# Shaping a helical minibinder against a DUF1573 protein

The target is a DUF1573 domain-containing protein from the bacterial family Weeksellaceae. The site combines a greasy helix near its N-terminus, a short helix further along, and proline-rich loops edged with charged residues.

Target sequence: MKKSIIMAILLGVAISCGKKEIPADTIEETNTTTQVENTEVAVNPNEESLAKAKANPLTHVVLAQSHYDFGKINKGDKVDHAFEITNTGDQPLIITEVKPACGCTAPSFTKDPILPGQKGEVVLSFDSSSFDGVVNKSAEVFANVENAPIVLSFSAEIQPK

The binder has 63 residues in two helices. Starting sequence: SLEEELEEMRREYLEFYRFFERIIERLERRGRERLARIVRRIYNRMDRILMREYKRLRREANQ

Modelled complex:
């Protein structure tokens, strides 16, 4: 019977007993007072997205690239590109949301936590049917990193049919 | 091997993560925001401990 190191740690919940690093902040500790003022960020949609992303402990990332040029494509083409993101920090990287700038872009992304040293992806898919000429589009990636949101972008030159 | 232990720990971490996310989401849906925050603090504490051990194993595997 192998014993998972995670299961052993969970069974050792006594580790949390008597820990002195209980936050000195008594605001959320118990029901000392009702000083809950974090709801005001819900007025701005990006502020809410940032708050959800940063509810997890922060980590660091490196992107292989943050911009991709599709070059010349034909009007009506649907193209995609996968942006690689590497977790270079010490905490799991959690991507909570990717907000594209327009409905012409469909995002997908790694849903599972990306452990330290592991790689994940954010894929942006672009439909050129309603566009002409040179376009530049972007998406905001909300994750547990200090400089969130991370901006990804792409460009294309849409040729006439 | 150490690579097998790392992969096993990764899989077990995903189960741990998904379990806590389900609980927190359920509490939030039920309006139990204070309890959800307490559970998230517990999760964050355990997560730091688990990630210290994961990092240690990763260093060993890279030697």
């Amino acid at each position: 019977m192998k014993k998972s190191i995670i299961m052993a740690i969970l069974l050792g919940v006594a580790i949390s007993c008597g820990k002195k690093e209980i936050p000195a902040d008594t605001i959320e500790e118990t029901n000392t007072t009702t000083q809950v003022e974090n709801t005001e960020v819900a007025v701005n949609p990006n502020e809410e997205s940032l708050a959800k992303a940063k509810a997890n402990p922060l980590t660091h990332v490196v992107l292989a690239q943050s911009h991709y040029d599709f070059g010349k494509i034909n009007k009506g083409d649907k193209v995609d590109h996968a942006f690689e993101i590497t977790n270079t920090g010490d905490q799991p990287l959690i991507i909570t949301e990717v907000k594209p700038a327009c409905g012409c872009t469909a995002p997908s992304f790694t849903k599972d936590p990306i452990l330290p040293g592991q790689k994940g992806e954010v894929v942006l898919s672009f439909d050129s049917s309603s566009f002409d000429g040179v376009v530049n589009k972007s998406a905001e990636v909300f994750a547990n990193v200090e400089n969130a949101p991370i901006v990804l972008s792409f460009s294309a030159e849409i040729q006439p049919k | 091997s150490l690579e097998e232990e790392l992969e096993e720990m990764r899989r077990e971490y995903l189960e741990f993560y998904r379990f806590f996310e389900r609980i927190i989401e359920r509490l939030e849906r039920r309006g139990r925001e204070r309890l959800a925050r307490i559970v998230r603090r517990i999760y964050n504490r355990m997560d730091r401990i688990l990630m210290r051990e994961y990092k240690r194993l990763r260093r060993e595997a890279n030697q």

Every structure and binding effect here is computed, not measured. Each step mutates the baseline, the best binder so far.

## The rim and the N-terminal helix

We begin with R40Q, where the binder's Arg40 hydrogen-bonds to target Asn56. Predicted binding is stronger, making this the baseline. Gln40 keeps the bond and also rests against target Ala55, suggesting that a shorter, neutral amide fits this rim better.

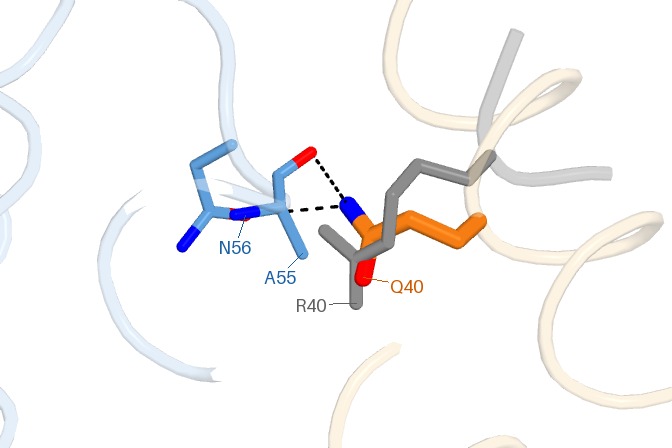
R40Q beside target Ala55 and Asn56, with the old side chain gray, the new one orange and the target blue. Only one of the repeated predictions is pictured each time, with dashes for its possible hydrogen bonds; a bond that most other predictions lack is treated as absent in the text.

Next is M9F, replacing a methionine that lies against target Ile5. It is predicted to boost binding and is carried forward. Phe9 reaches both Ile5 and Ile9 on the target, probably because a broad ring covers more of the greasy helix.

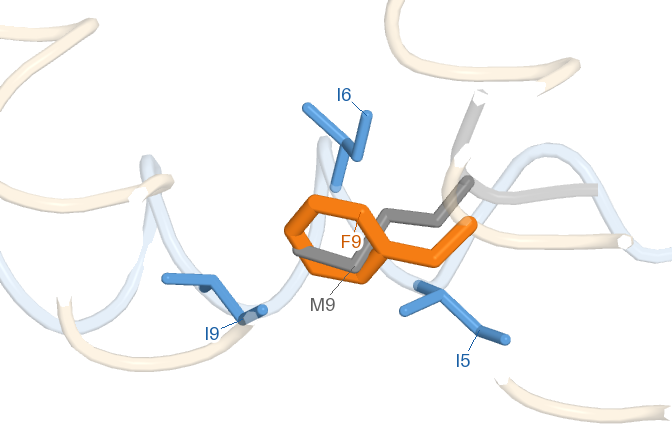
M9F with target Ile5, Ile6 and Ile9.

L14G/R45A trims a leucine touching target Asp112 and Pro113 and an arginine with no lasting contact. The pair is predicted to be tolerated, and the baseline stays. Gly14 only grazes Pro113 and Ala45 makes no contact, so neither original side chain seems essential.

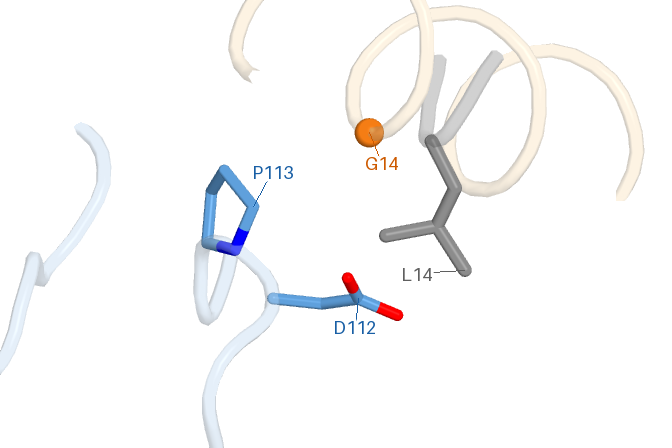
L14G near target Asp112 and Pro113.

E12W replaces a glutamate that leans on target Ile6 and hydrogen-bonds to its backbone. Predicted binding is about the same, and the mutation is dropped. Trp12 meets target Ile9, but the binder shifts and loses contacts elsewhere along that helix, perhaps cancelling any gain.

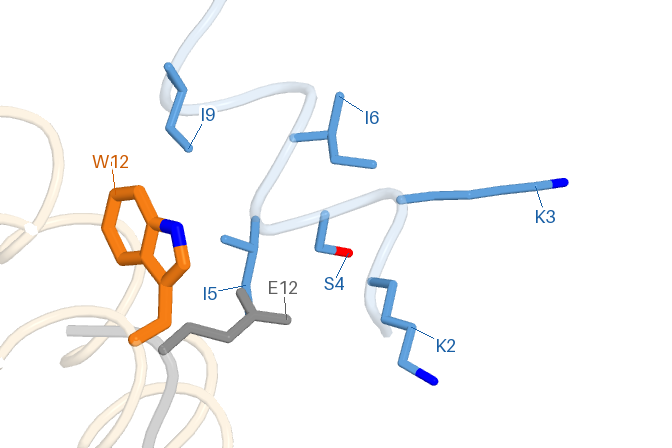
E12W beside target Lys2 through Ile6, and Ile9.

## The proline-rich loops

I23R/D47T changes an isoleucine with no steady target contact and an aspartate lying on target Pro92. The predicted effect is positive, and both mutations join the baseline. Arg23 makes no steady contact, Thr47 stays on Pro92, and the binder's Arg48 now reaches target Pro57. Removing a charge from against a nonpolar ring may help, though neither mutation is tried alone.

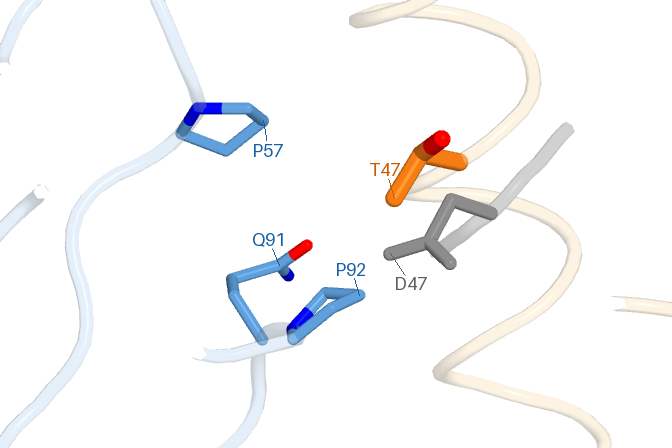
D47T with target Pro57, Gln91 and Pro92.

In R10I/R18Y, Arg10 starts against target Leu115 and Gln118, while Arg18 forms a salt bridge with target Asp112. Predicted binding holds level, leaving the baseline in place. Ile10 keeps only Leu115, and Tyr18 touches and hydrogen-bonds to Asp112. A neutral donor can apparently stand in for the salt bridge.

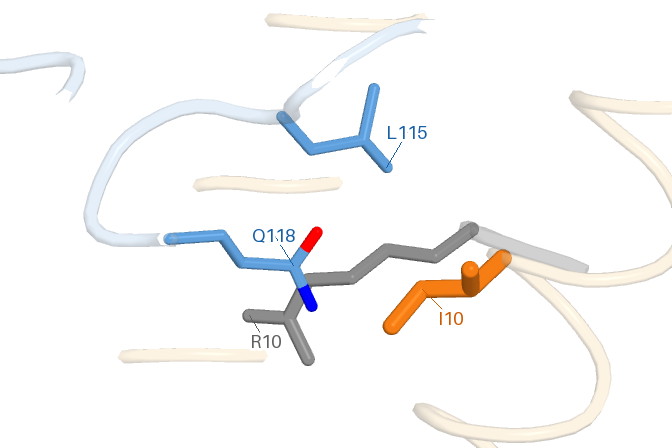
R10I beside target Leu115 and Gln118.

Y13E/R41E alters a tyrosine spanning target Ile6, Pro92, Pro113 and Leu115, plus an arginine with no regular partner. It is predicted to diminish binding and is discarded. Glu13 retains only Pro92 and Leu115, Glu41 makes no contact, and the binder shifts. Putting a charge in this nonpolar patch is the likelier cause, but the added negative charge at 41 could contribute.

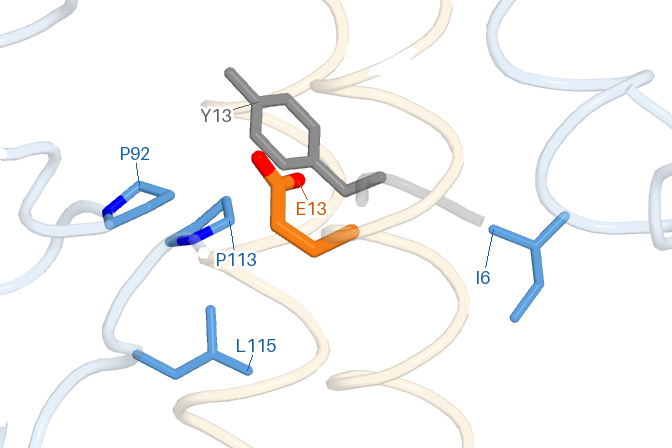
Y13E among target Ile6, Pro92, Pro113 and Leu115.

## Back to the N-terminal helix and the rim

E12M revisits Glu12, which now touches target Ser4, Ile5 and Ile6 and hydrogen-bonds to both isoleucine backbones. The predicted effect is neutral, so Glu12 stays. Met12 contacts target Leu10 in a shifted pose. As with tryptophan, nonpolar contact seems to replace the hydrogen bonds without surpassing them.

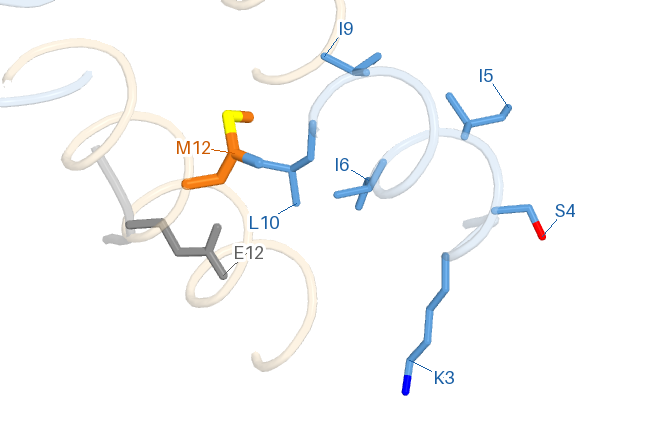
E12M beside target Lys3 through Ile6, Ile9 and Leu10.

F9Y adds a hydroxyl to the binder ring, which now sits on target Ile5 and Ile6. It is predicted to be tolerated but is not adopted. Tyr9 touches only Ile5, while the binder's Glu8 picks up target Lys2. The hydroxyl finds no evident partner, which may be why it adds nothing.

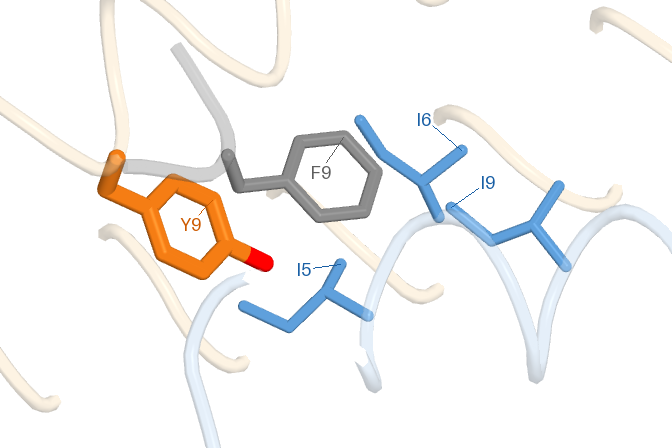
F9Y with target Ile5, Ile6 and Ile9.

R37N/Q40D changes an arginine without a steady contact and the glutamine holding target Ala55 and Asn56. Predicted binding is weaker, and the pair is rejected. Asn37 has no partner, and Asp40 loses the hydrogen bond and hardly reaches Ala55. A salt bridge from binder Glu28 to target Lys52 also disappears. Aspartate may be too short, and unlike arginine or glutamine its side chain normally cannot donate a hydrogen bond, though R37N could share the blame.

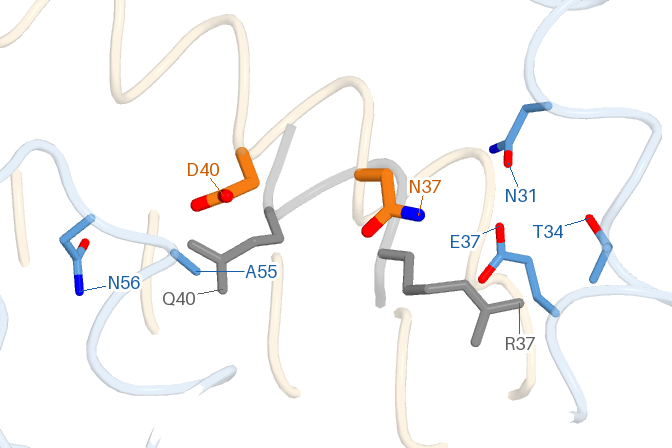
R37N/Q40D near target Asn31, Thr34, Glu37, Ala55 and Asn56.

## Around Ile94 and along the target's helices

Y17T shrinks a tyrosine that covers target Ile94 and Pro113. It is predicted to be severely damaging, and Tyr17 stays. Thr17 keeps Pro113 but loses Ile94, and binder Glu28 again lets go of target Lys52. A small, branched side chain probably cannot span what the ring does.

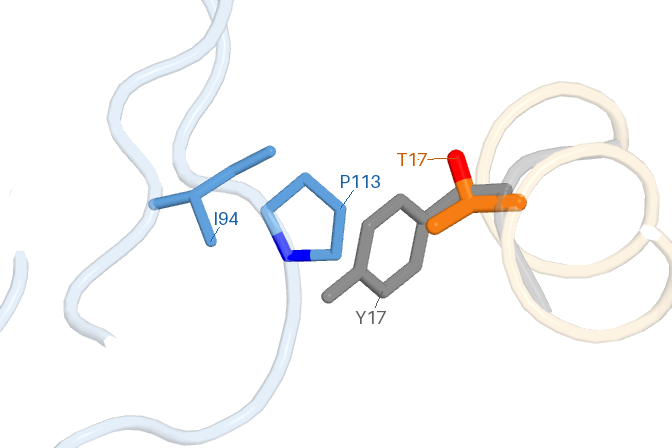
Y17T with target Ile94 and Pro113.

F9M/E28D swaps the ring on target Ile5 and Ile6 and shortens the glutamate paired with target Lys52. Predicted binding is far weaker, and neither mutation is kept. The binder's placement is too uncertain to read contacts from. Met9 undoes an earlier gain, but the starting design also has it, so a shorter reach toward Lys52 may add to the loss.

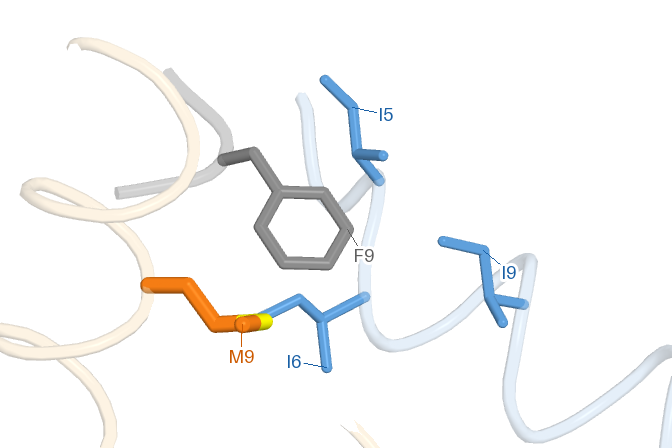
F9M, with the variant overlaid on the earlier design's pose, beside target Ile5, Ile6 and Ile9.

I49M replaces an isoleucine resting on target Val13. Predicted binding hardly moves, and neither does the baseline. Met49 has no lasting contact, suggesting that the touch on Val13 matters little.

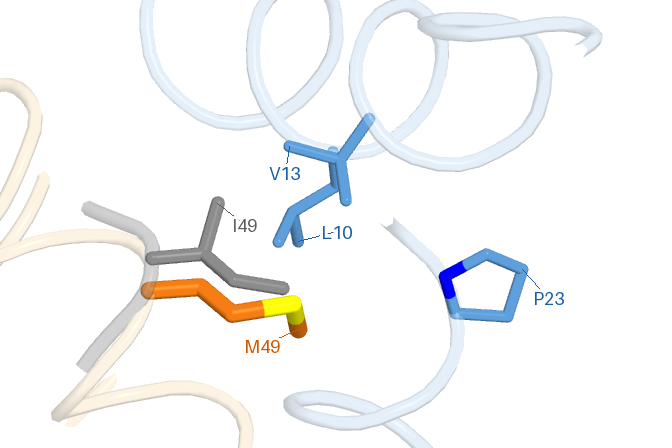
I49M near target Leu10, Val13 and Pro23.

E53K reverses the charge of a glutamate lying against target Ile9. The predicted effect is neutral, and Glu53 remains. Lys53 lies against target Ile5 instead. Neither forms a salt bridge, so the sign of the charge probably counts for little.

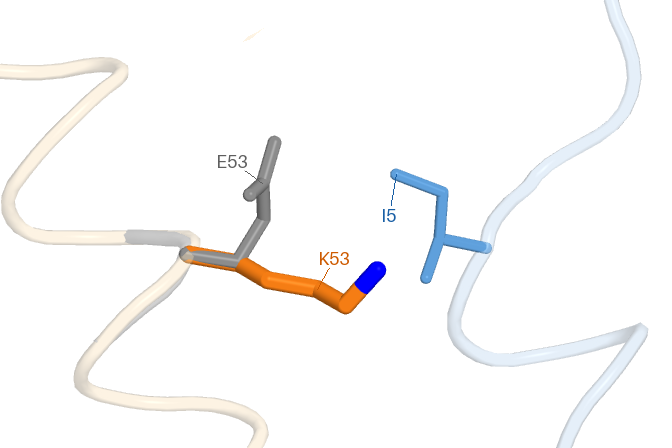
E53K beside target Ile5, with the old binder overlaid on the new pose.

## The Pro113 to Gln118 stretch and its neighbors

Y17H/R41Y changes the tyrosine on target Ile94 and Pro113, along with the unpartnered Arg41. The combination is predicted to be tolerated, without displacing the baseline. His17 keeps both contacts and Tyr41 makes none, hinting that a smaller flat ring can do the job at 17.

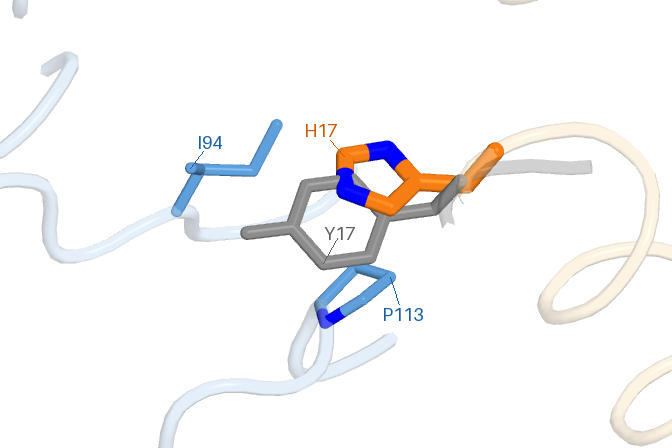
Y17H with target Ile94 and Pro113.

Y17M/R58H replaces that same tyrosine and an arginine lying on target Pro116. The predicted effect is strongly negative, and the pair is dropped. Met17 holds only Pro113, while His58 just brushes target Gln118. The binder's links to target Lys52 and Asn56 also break. The lost Ile94 contact echoes Y17T and points toward the missing ring, although His58 may play a part.

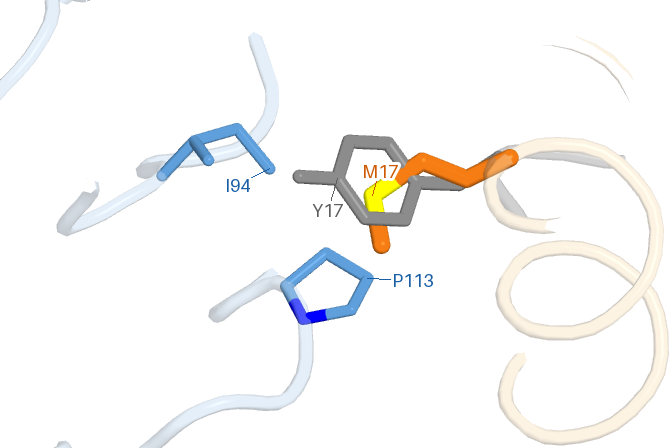
Y17M with target Ile94 and Pro113.

E5Y/R58S changes a glutamate with no steady contact and the arginine on target Pro116. Predicted binding is essentially unchanged, and the baseline stands. Tyr5 reaches target Ile5, while Ser58 makes no contact. Either Arg58 contributes little, or gains along the target's N-terminal helix offset its loss.

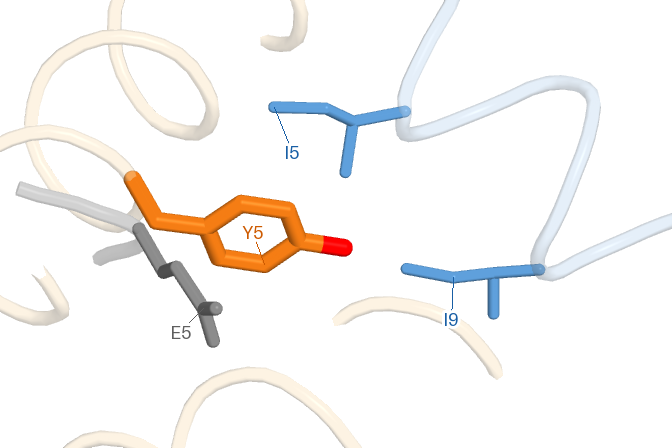
E5Y near target Ile5 and Ile9.

## The whole interface

The best design carries M9F/I23R/R40Q/D47T. Its predicted binding is far stronger than the starting design's, and its interface is modelled with confidence.

Final sequence: SLEEELEEFRREYLEFYRFFERRIERLERRGRERLARIVQRIYNRMTRILMREYKRLRREANQ

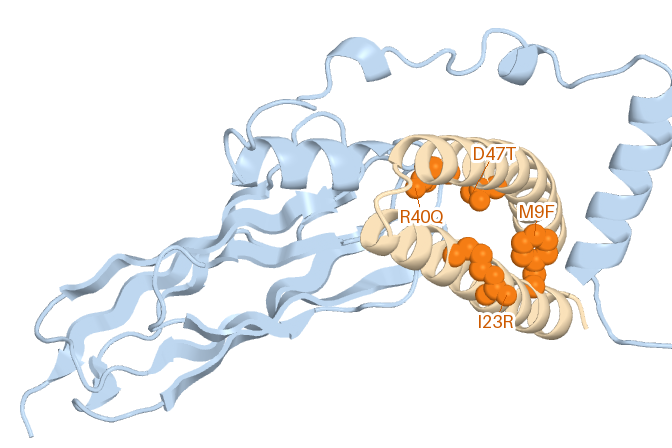
The final complex, with the target pale blue, the binder pale orange and side chains that differ from the start as orange spheres.

## What this target wants

The predictions favor aromatic rings on the binder's first helix. Position 9 suits phenylalanine or tyrosine against the target's N-terminal isoleucines. Tyr13 links that helix to the target's proline-rich loops, and position 17 appears to need a ring, tyrosine or possibly histidine, covering target Ile94 and Pro113.

At the rim, they favor binder Gln40 against target Ala55 and Asn56, and keeping binder Glu28 within reach of target Lys52. Thr47 on target Pro92 is favored in combination with Arg23. The binder's Met46, Leu50, Met51 and Tyr54 supply further nonpolar contact, and its Asn44 and Lys55 add polar links, but none is tested by mutation.

Binder positions 10, 12, 14, 18, 49 and 53 look more forgiving. The predictions argue against threonine at 17 and, less directly because these come in pairs, against methionine at 17, glutamate at 13, and aspartate at 28 or 40.